Shaping a nanobody against a rhodanese-like protein

The starting design is a 113-residue nanobody that rests its CDR2 and CDR3 loops, along with part of its framework, against a rhodanese-like domain-containing protein from Bacillota. All structures and binding effects here are computed, and none is measured.

Target: MKELETIAFREIEKYKNDRNCIIIDLRSGEQFREGHVDGAWNIPYEYLEEARSMLPRQKLLLLYCERGGTAMLAGKELMEKGYRVKAAVGGFEH

Starting nanobody: DVQLVESGGGLVQPGGSLRLSCAASESIFGMGSMAWYRQGPGEQRELVAVISTTGDTLYADSVKGRFTISRDNAKNMVYLLMSNLRPEDTAVYYCNRLSPTPWGQGTQVTVSS

The predicted pose of the binder on its target:
């Protein structure tokens, strides 16, 4: 069984210009407006399943949230559906 | 409350084109990613296209290559250029952000010969 790969939140910014990566901010739109990682897509967790089929399977999805818990949950769900994903340890408010 | 008003729908023949517009009551830059949804007769609302604050886009497979989402942050407008339209594109189209927000009335697109 595959294990969900992780990445330290502060390492995510090094991928902001990587065309093979998509950084996904799972927080609310309100939190995103207050500050976010440059280049991130805001896809709040409650809308993730709705948007999932649009996400490219060939790119690495780097997920973050406020503290890391939601990113781990979302990461497991996406990995089970065949996506390439890493979940951030920690989060934006750290 | 943010208000989103859709317009530009109409009746069009198969193979035709339409450009939908979405006007926001406040800055769309601060709203994050913007999206178009559609709801066909008897169907659930589905996500059609997403555009990030930096202009990166994602599309549903059913519309890829035919639809183009764009945004004009200075004018607080989001657009959906639809080309090579087919009867199965018939739906009410809604603009929204991916965060909770009220839905607008939408704009009807009807593709019929």
């Amino acid at each position: 069984m595959k294990e969900l790969e992780t990445i330290a939140f502060r390492e995510i910014e090094k991928y902001k210009n990587d065309r093979n990566c998509i950084i996904i901010d799972l927080r609310s739109g309100e939190q995103f407006r207050e500050g976010h990682v440059d280049g991130a897509w805001n896809i709040p967790y409650e809308y993730l399943e709705e948007a999932r089929s649009m996400l490219p399977r060939q790119k690495l999805l780097l997920l973050y949230c406020e503290r890391g818990g939601t990113a781990m949950l979302a990461g497991k769900e996406l990995m089970e559906k065949g996506y390439r994903v890493k979940a951030a340890v920690g989060g934006f408010e750290h | 409350d943010v208000q989103l008003v859709e317009s530009g729908g109409g009746l069009v023949q198969p193979g035709g084109s339409l450009r939908l517009s979405c006007a926001a009551s406040e800055s769309i830059f601060g709203m994050g990613s913007m999206a178009w949804y559609r709801q066909g007769p008897g169907e659930q609302r589905e996500l059609v296209a997403v555009i990030s604050t930096t202009g990166d886009t994602l599309y549903a497979d059913s519309v890829k290559g035919r639809f183009t989402i764009s945004r004009d942050n200075a004018k607080n407008m989001v657009y959906l250029l639809m080309s090579n339209l087919r009867p199965e594109d018939t739906a009410v189209y809604y603009c929204n952000r991916l965060s909770p927000t009220p839905w607008g009335q939408g704009t009807q697109v009807t593709v019929s010969s």

Residues are numbered sequentially along each chain, with no antibody scheme. The nanobody's CDR2 gathers Val50, Ser52, Asp56 and Leu58 around target Trp41, with Val50 and Leu58 also reaching Met54. Framework Leu47 lies against the target's helical Glu50, Ala51 and Met54. In CDR3, Leu98 meets target Ile43, Pro100 meets target Tyr47, and Arg97 sits near another positive charge, target Arg33. Each step alters the working design, the best nanobody so far.

What does isoleucine in place of Thr57 do? Prediction: it is expected to hurt. This CDR2 threonine only grazes target Trp41, and the variant cannot be placed reliably on the target, so the contacts offer no explanation.

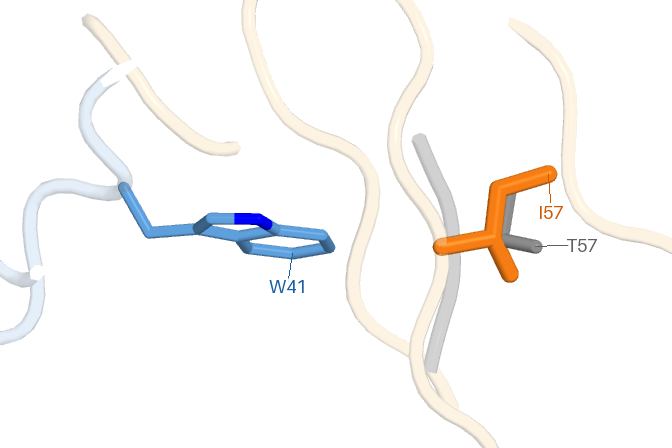
Isoleucine (orange) in place of Thr57 (gray), overlaid on the earlier pose, with target Trp41 (blue). Throughout, dashed lines are the polar contacts of just the one model drawn; the text counts only contacts that most of the models share.

How does valine in place of Leu98 fare? Prediction: a loss. Leucine rests on target Ile43, and the shorter valine may fail to reach it, though the variant's position is uncertain.

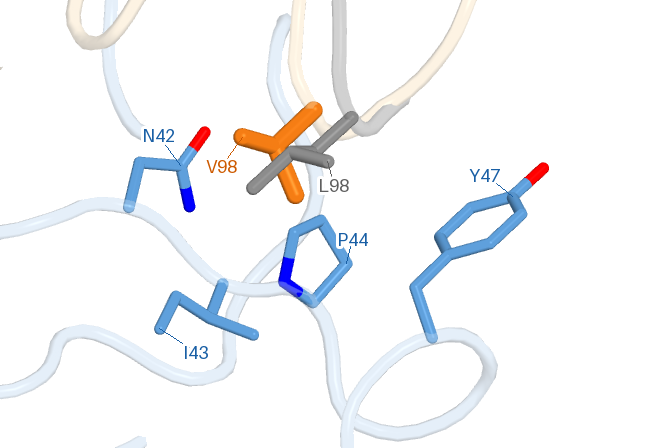
Valine in place of Leu98, with target Asn42, Ile43, Pro44 and Tyr47.

What about tyrosine in place of Leu58? Prediction: it is expected to be very damaging. Leucine touches both Trp41 and Met54 on the target. No dependable binding arrangement emerges with tyrosine, whose broad, rigid ring may fit that space poorly.

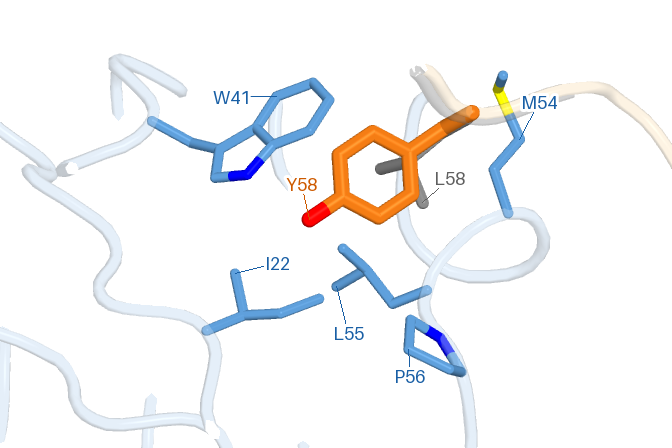
Tyrosine in place of Leu58, overlaid on the earlier pose, with target Ile22, Trp41 and Met54.

In CDR1, what comes of tryptophan in place of Ser33? Prediction: the substitution is harmful. Serine brushes target Trp41 and Asn42. The much larger tryptophan may crowd that loop, but its placement is too doubtful to tell.

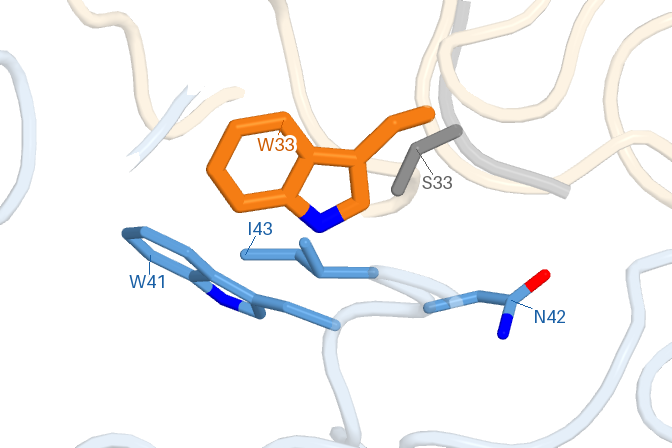
Tryptophan in place of Ser33, with target Trp41, Asn42 and Ile43.

What happens with glycine in place of Leu58? Prediction: it is expected to hurt. Glycine removes the side chain that lies on target Trp41 and Met54, probably sacrificing hydrophobic contact, and the variant has no clear modelled fit.

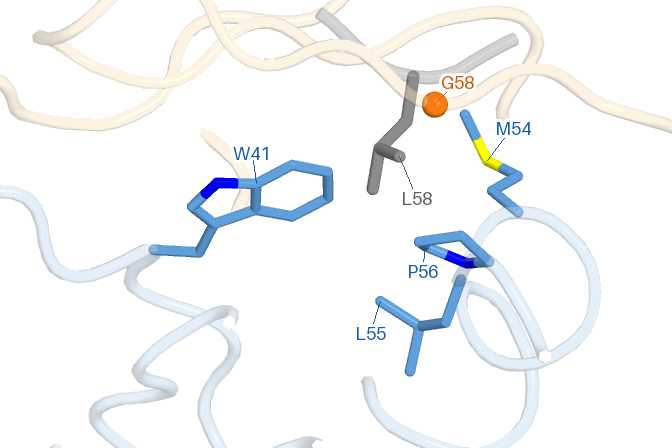
Glycine in place of Leu58, with target Trp41, Met54, Leu55 and Pro56.

And histidine in place of Leu58? Prediction: a large loss. The new contacts are uncertain, but a polar ring is plausibly a poor substitute for leucine against the largely nonpolar target Trp41 and Met54.

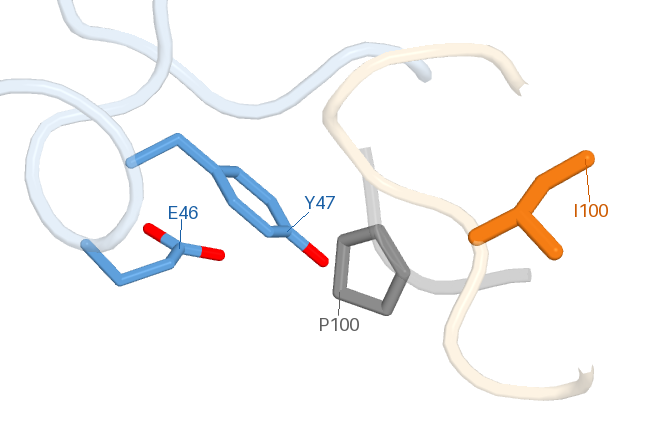
Histidine in place of Leu58, with target Ile22, Trp41 and Met54.

What follows from tyrosine in place of Asp56? Prediction: it is expected to hurt badly. Aspartate lies against target Trp41. Although aromatic rings can stack, this variant yields no trustworthy pose, so CDR2 may need aspartate's smaller size or its charge.

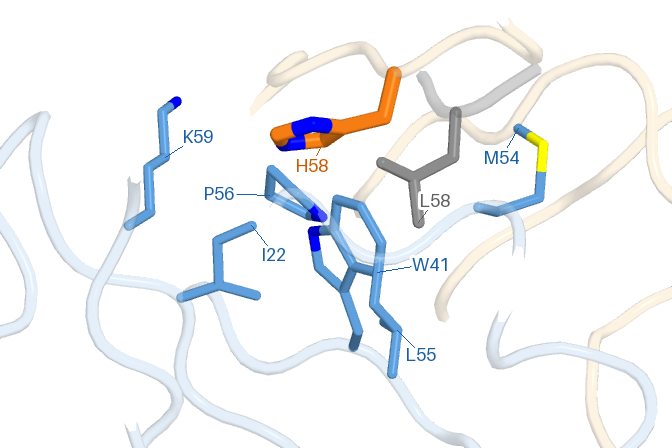
Tyrosine in place of Asp56, with target Lys16, Asn17, Gly39 and Trp41.

How does isoleucine in place of Pro100 turn out? Prediction: the substitution is damaging. Proline contacts target Tyr47, while isoleucine's position is unresolved. Both are nonpolar, so the cost may lie in losing proline's restraint on the backbone.

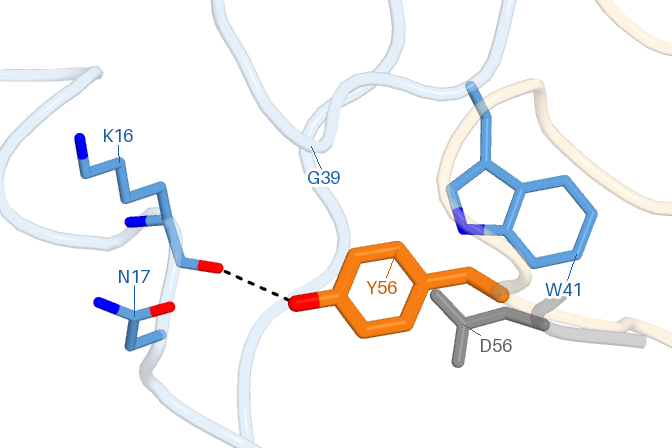
Isoleucine in place of Pro100, overlaid on the earlier pose, with target Glu46 and Tyr47.

What does glycine in place of Pro100 do? Prediction: a loss. The variant cannot be positioned with confidence. Glycine, like isoleucine, removes the ring that meets target Tyr47 and may loosen CDR3. The starting sequence remains the working design.

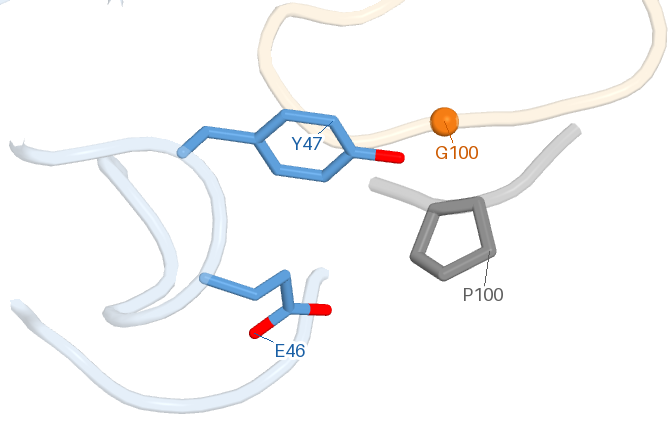
Glycine in place of Pro100, overlaid on the earlier pose, with target Glu46 and Tyr47.

What about serine in place of Thr57? Prediction: it is expected to help, and it joins the working design. Position 57 still only skims target Trp41, but contacts shift elsewhere. Nanobody Ser33 gains a hydrogen bond to the backbone of target Asn42. Target Tyr47 loses nanobody Pro100 but gains contact with Leu98 and a hydrogen bond with the Ser99 backbone. Removing a methyl group may let the nanobody settle differently.

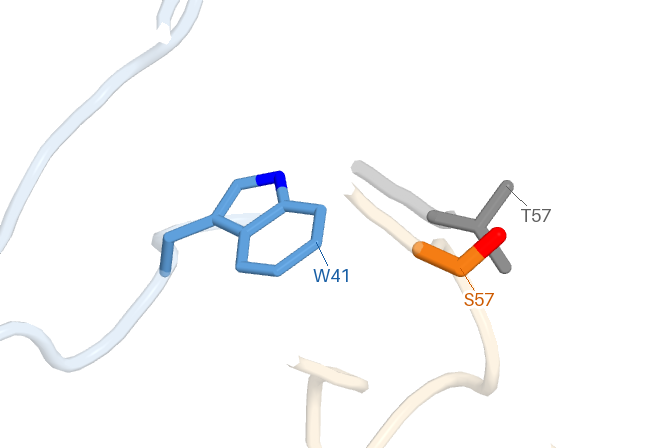
Serine in place of Thr57, with target Trp41.

How does tyrosine in place of Ser57 fare? Prediction: the substitution is harmful, so serine stays. Tyrosine hardly engages target Trp41 either, and nanobody Val50 loses its contact with target Met54. Together with the isoleucine result, this suggests that position 57 prefers a small residue.

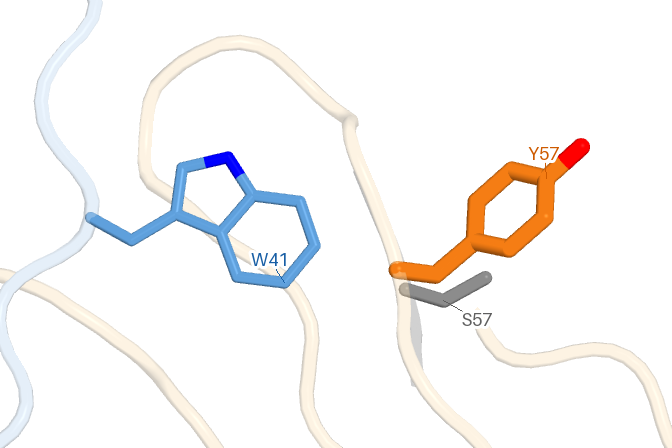
Tyrosine in place of Ser57, with target Trp41.

What comes of asparagine in place of Ser52? Prediction: a gain, which is carried forward. Both residues lie against target Trp41, while nanobody Pro100 regains contact with target Tyr47. The slightly longer polar side chain may adjust how the nanobody sits.

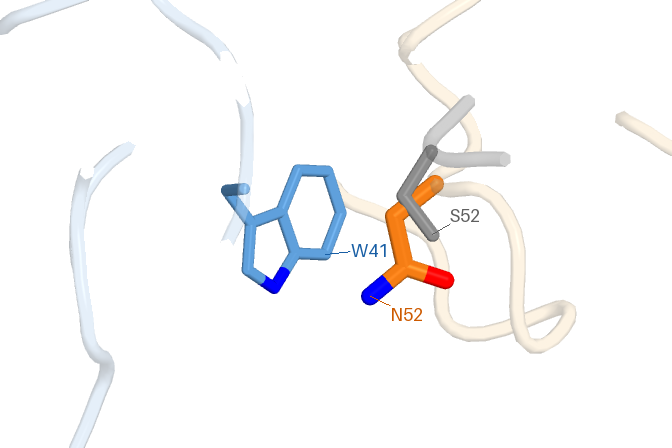
Asparagine in place of Ser52, with target Trp41.

What happens with serine in place of Thr101? Prediction: it is tolerated, with essentially no change. Neither residue keeps a steady contact with the target from this CDR3 position, and the working design retains threonine.

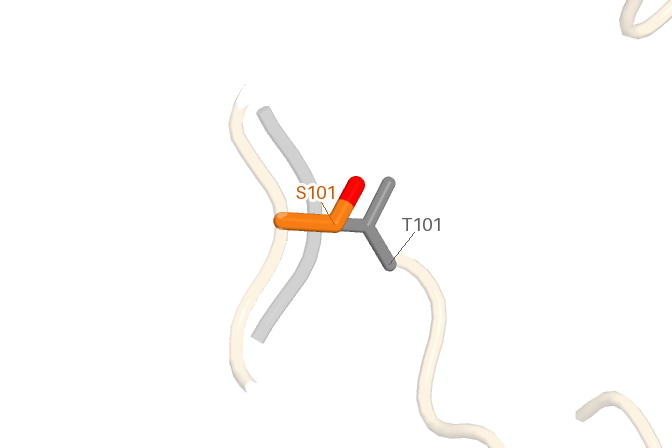
Serine in place of Thr101, with no target residue near enough to show.

What does phenylalanine in place of Ser99 do? Prediction: it is expected to be very harmful. The ring touches target Asn42, Pro44 and Tyr47, but this position's backbone hydrogen bond to Tyr47 disappears. So do nanobody Ser33's bond to Asn42 and Leu98's contact with Tyr47. The new packing apparently cannot repay what it displaces.

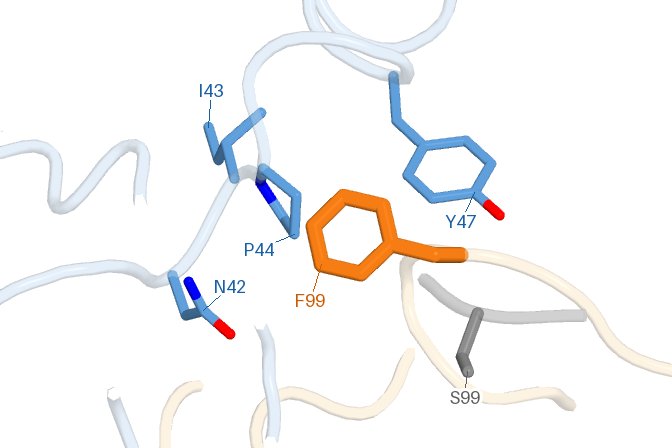
Phenylalanine in place of Ser99, with the earlier nanobody overlaid on the new pose, beside target Asn42, Ile43, Pro44 and Tyr47.

How about threonine in place of Ser33? Prediction: it is advantageous, and enters the working design. Threonine keeps the hydrogen bond to the target's Asn42 backbone and, with its extra methyl group, now rests against Trp41. Nanobody Arg97 is no longer close to target Arg33, which may ease repulsion, although Pro100 again parts from target Tyr47.

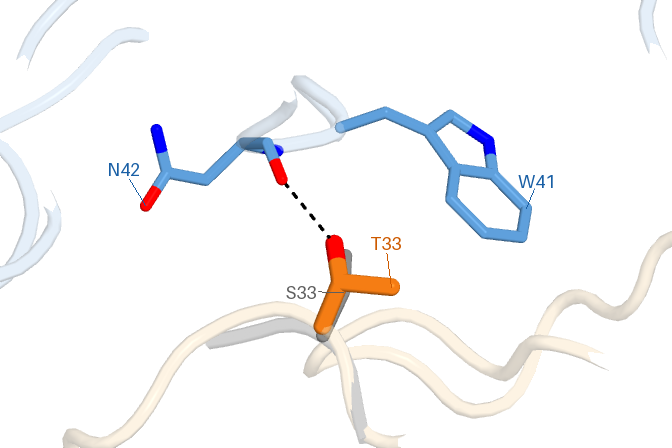
Threonine in place of Ser33, with target Trp41 and Asn42.

What follows from lysine in place of Ser99? Prediction: a large loss. Lysine leans on target Tyr47, but the backbone hydrogen bond to that residue is gone. Phenylalanine loses the same bond, suggesting that large side chains here pull the backbone out of position.

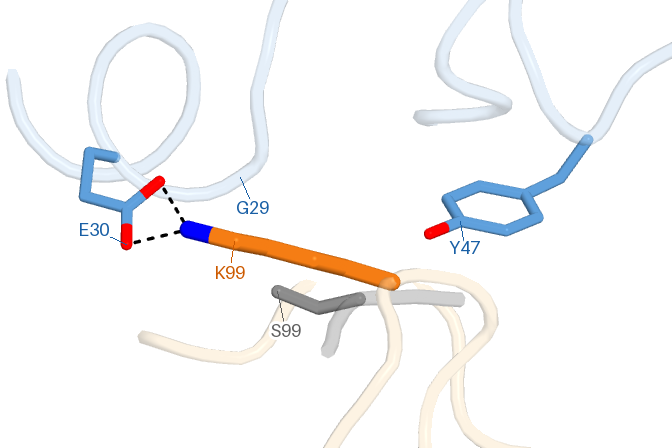
Lysine in place of Ser99, with target Gly29, Glu30 and Tyr47.

How does phenylalanine in place of Leu98 turn out? Prediction: it is harmless but brings no clear gain, so leucine stays. The ring keeps leucine's contacts with target Ile43 and Tyr47 and adds Pro44 and Ala51, while nanobody Leu58 reaches target Ile22. Wider contact alone does not ensure better predicted binding.

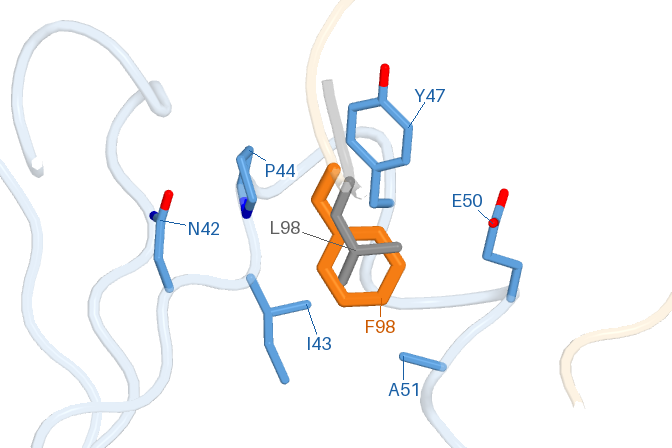
Phenylalanine in place of Leu98, with target Ile43, Pro44, Tyr47 and Ala51.

The best design overall carries threonine in place of Ser33, asparagine in place of Ser52 and serine in place of Thr57. Together they give a large predicted gain over the start, with a confidently modelled interface.

Final nanobody: DVQLVESGGGLVQPGGSLRLSCAASESIFGMGTMAWYRQGPGEQRELVAVINTTGDSLYADSVKGRFTISRDNAKNMVYLLMSNLRPEDTAVYYCNRLSPTPWGQGTQVTVSS

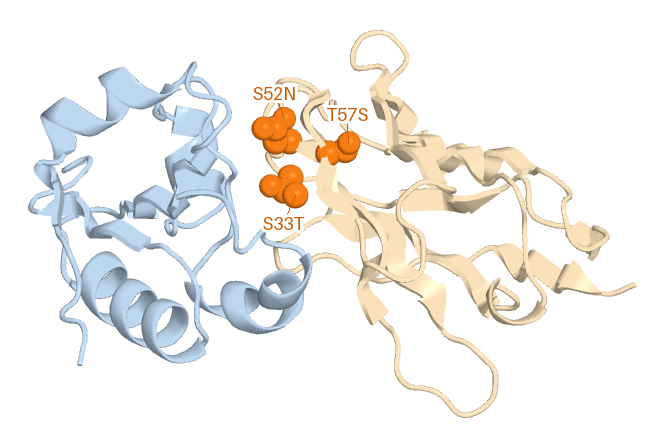
The final complex, with the target pale blue, the nanobody pale orange and the substituted side chains as orange spheres.

The predictions favor a binder that surrounds target Trp41 with modestly sized side chains. Nanobody Val50 and Leu58 supply aliphatic contact to both Trp41 and Met54, while polar Thr33, Asn52 and Asp56 complete the group around Trp41. In the framework, Leu47 covers target Ala51 and Met54, and Tyr37 touches and hydrogen-bonds to target Glu50. Position 98 appears to need a hydrophobic residue of at least leucine's reach for target Ile43 and Tyr47.

They also favor small hydroxyl-bearing residues on the nanobody: threonine at 33 to bond with the target's Asn42 backbone, serine at 99 to preserve the backbone bond to target Tyr47, and serine at 57. The substitutions to avoid are bulky ones at 33, 56, 57 and 99, a shorter side chain at 98, and rings or glycine at 58. Pro100 also looks worth keeping, although its replacements are tried only in the starting design.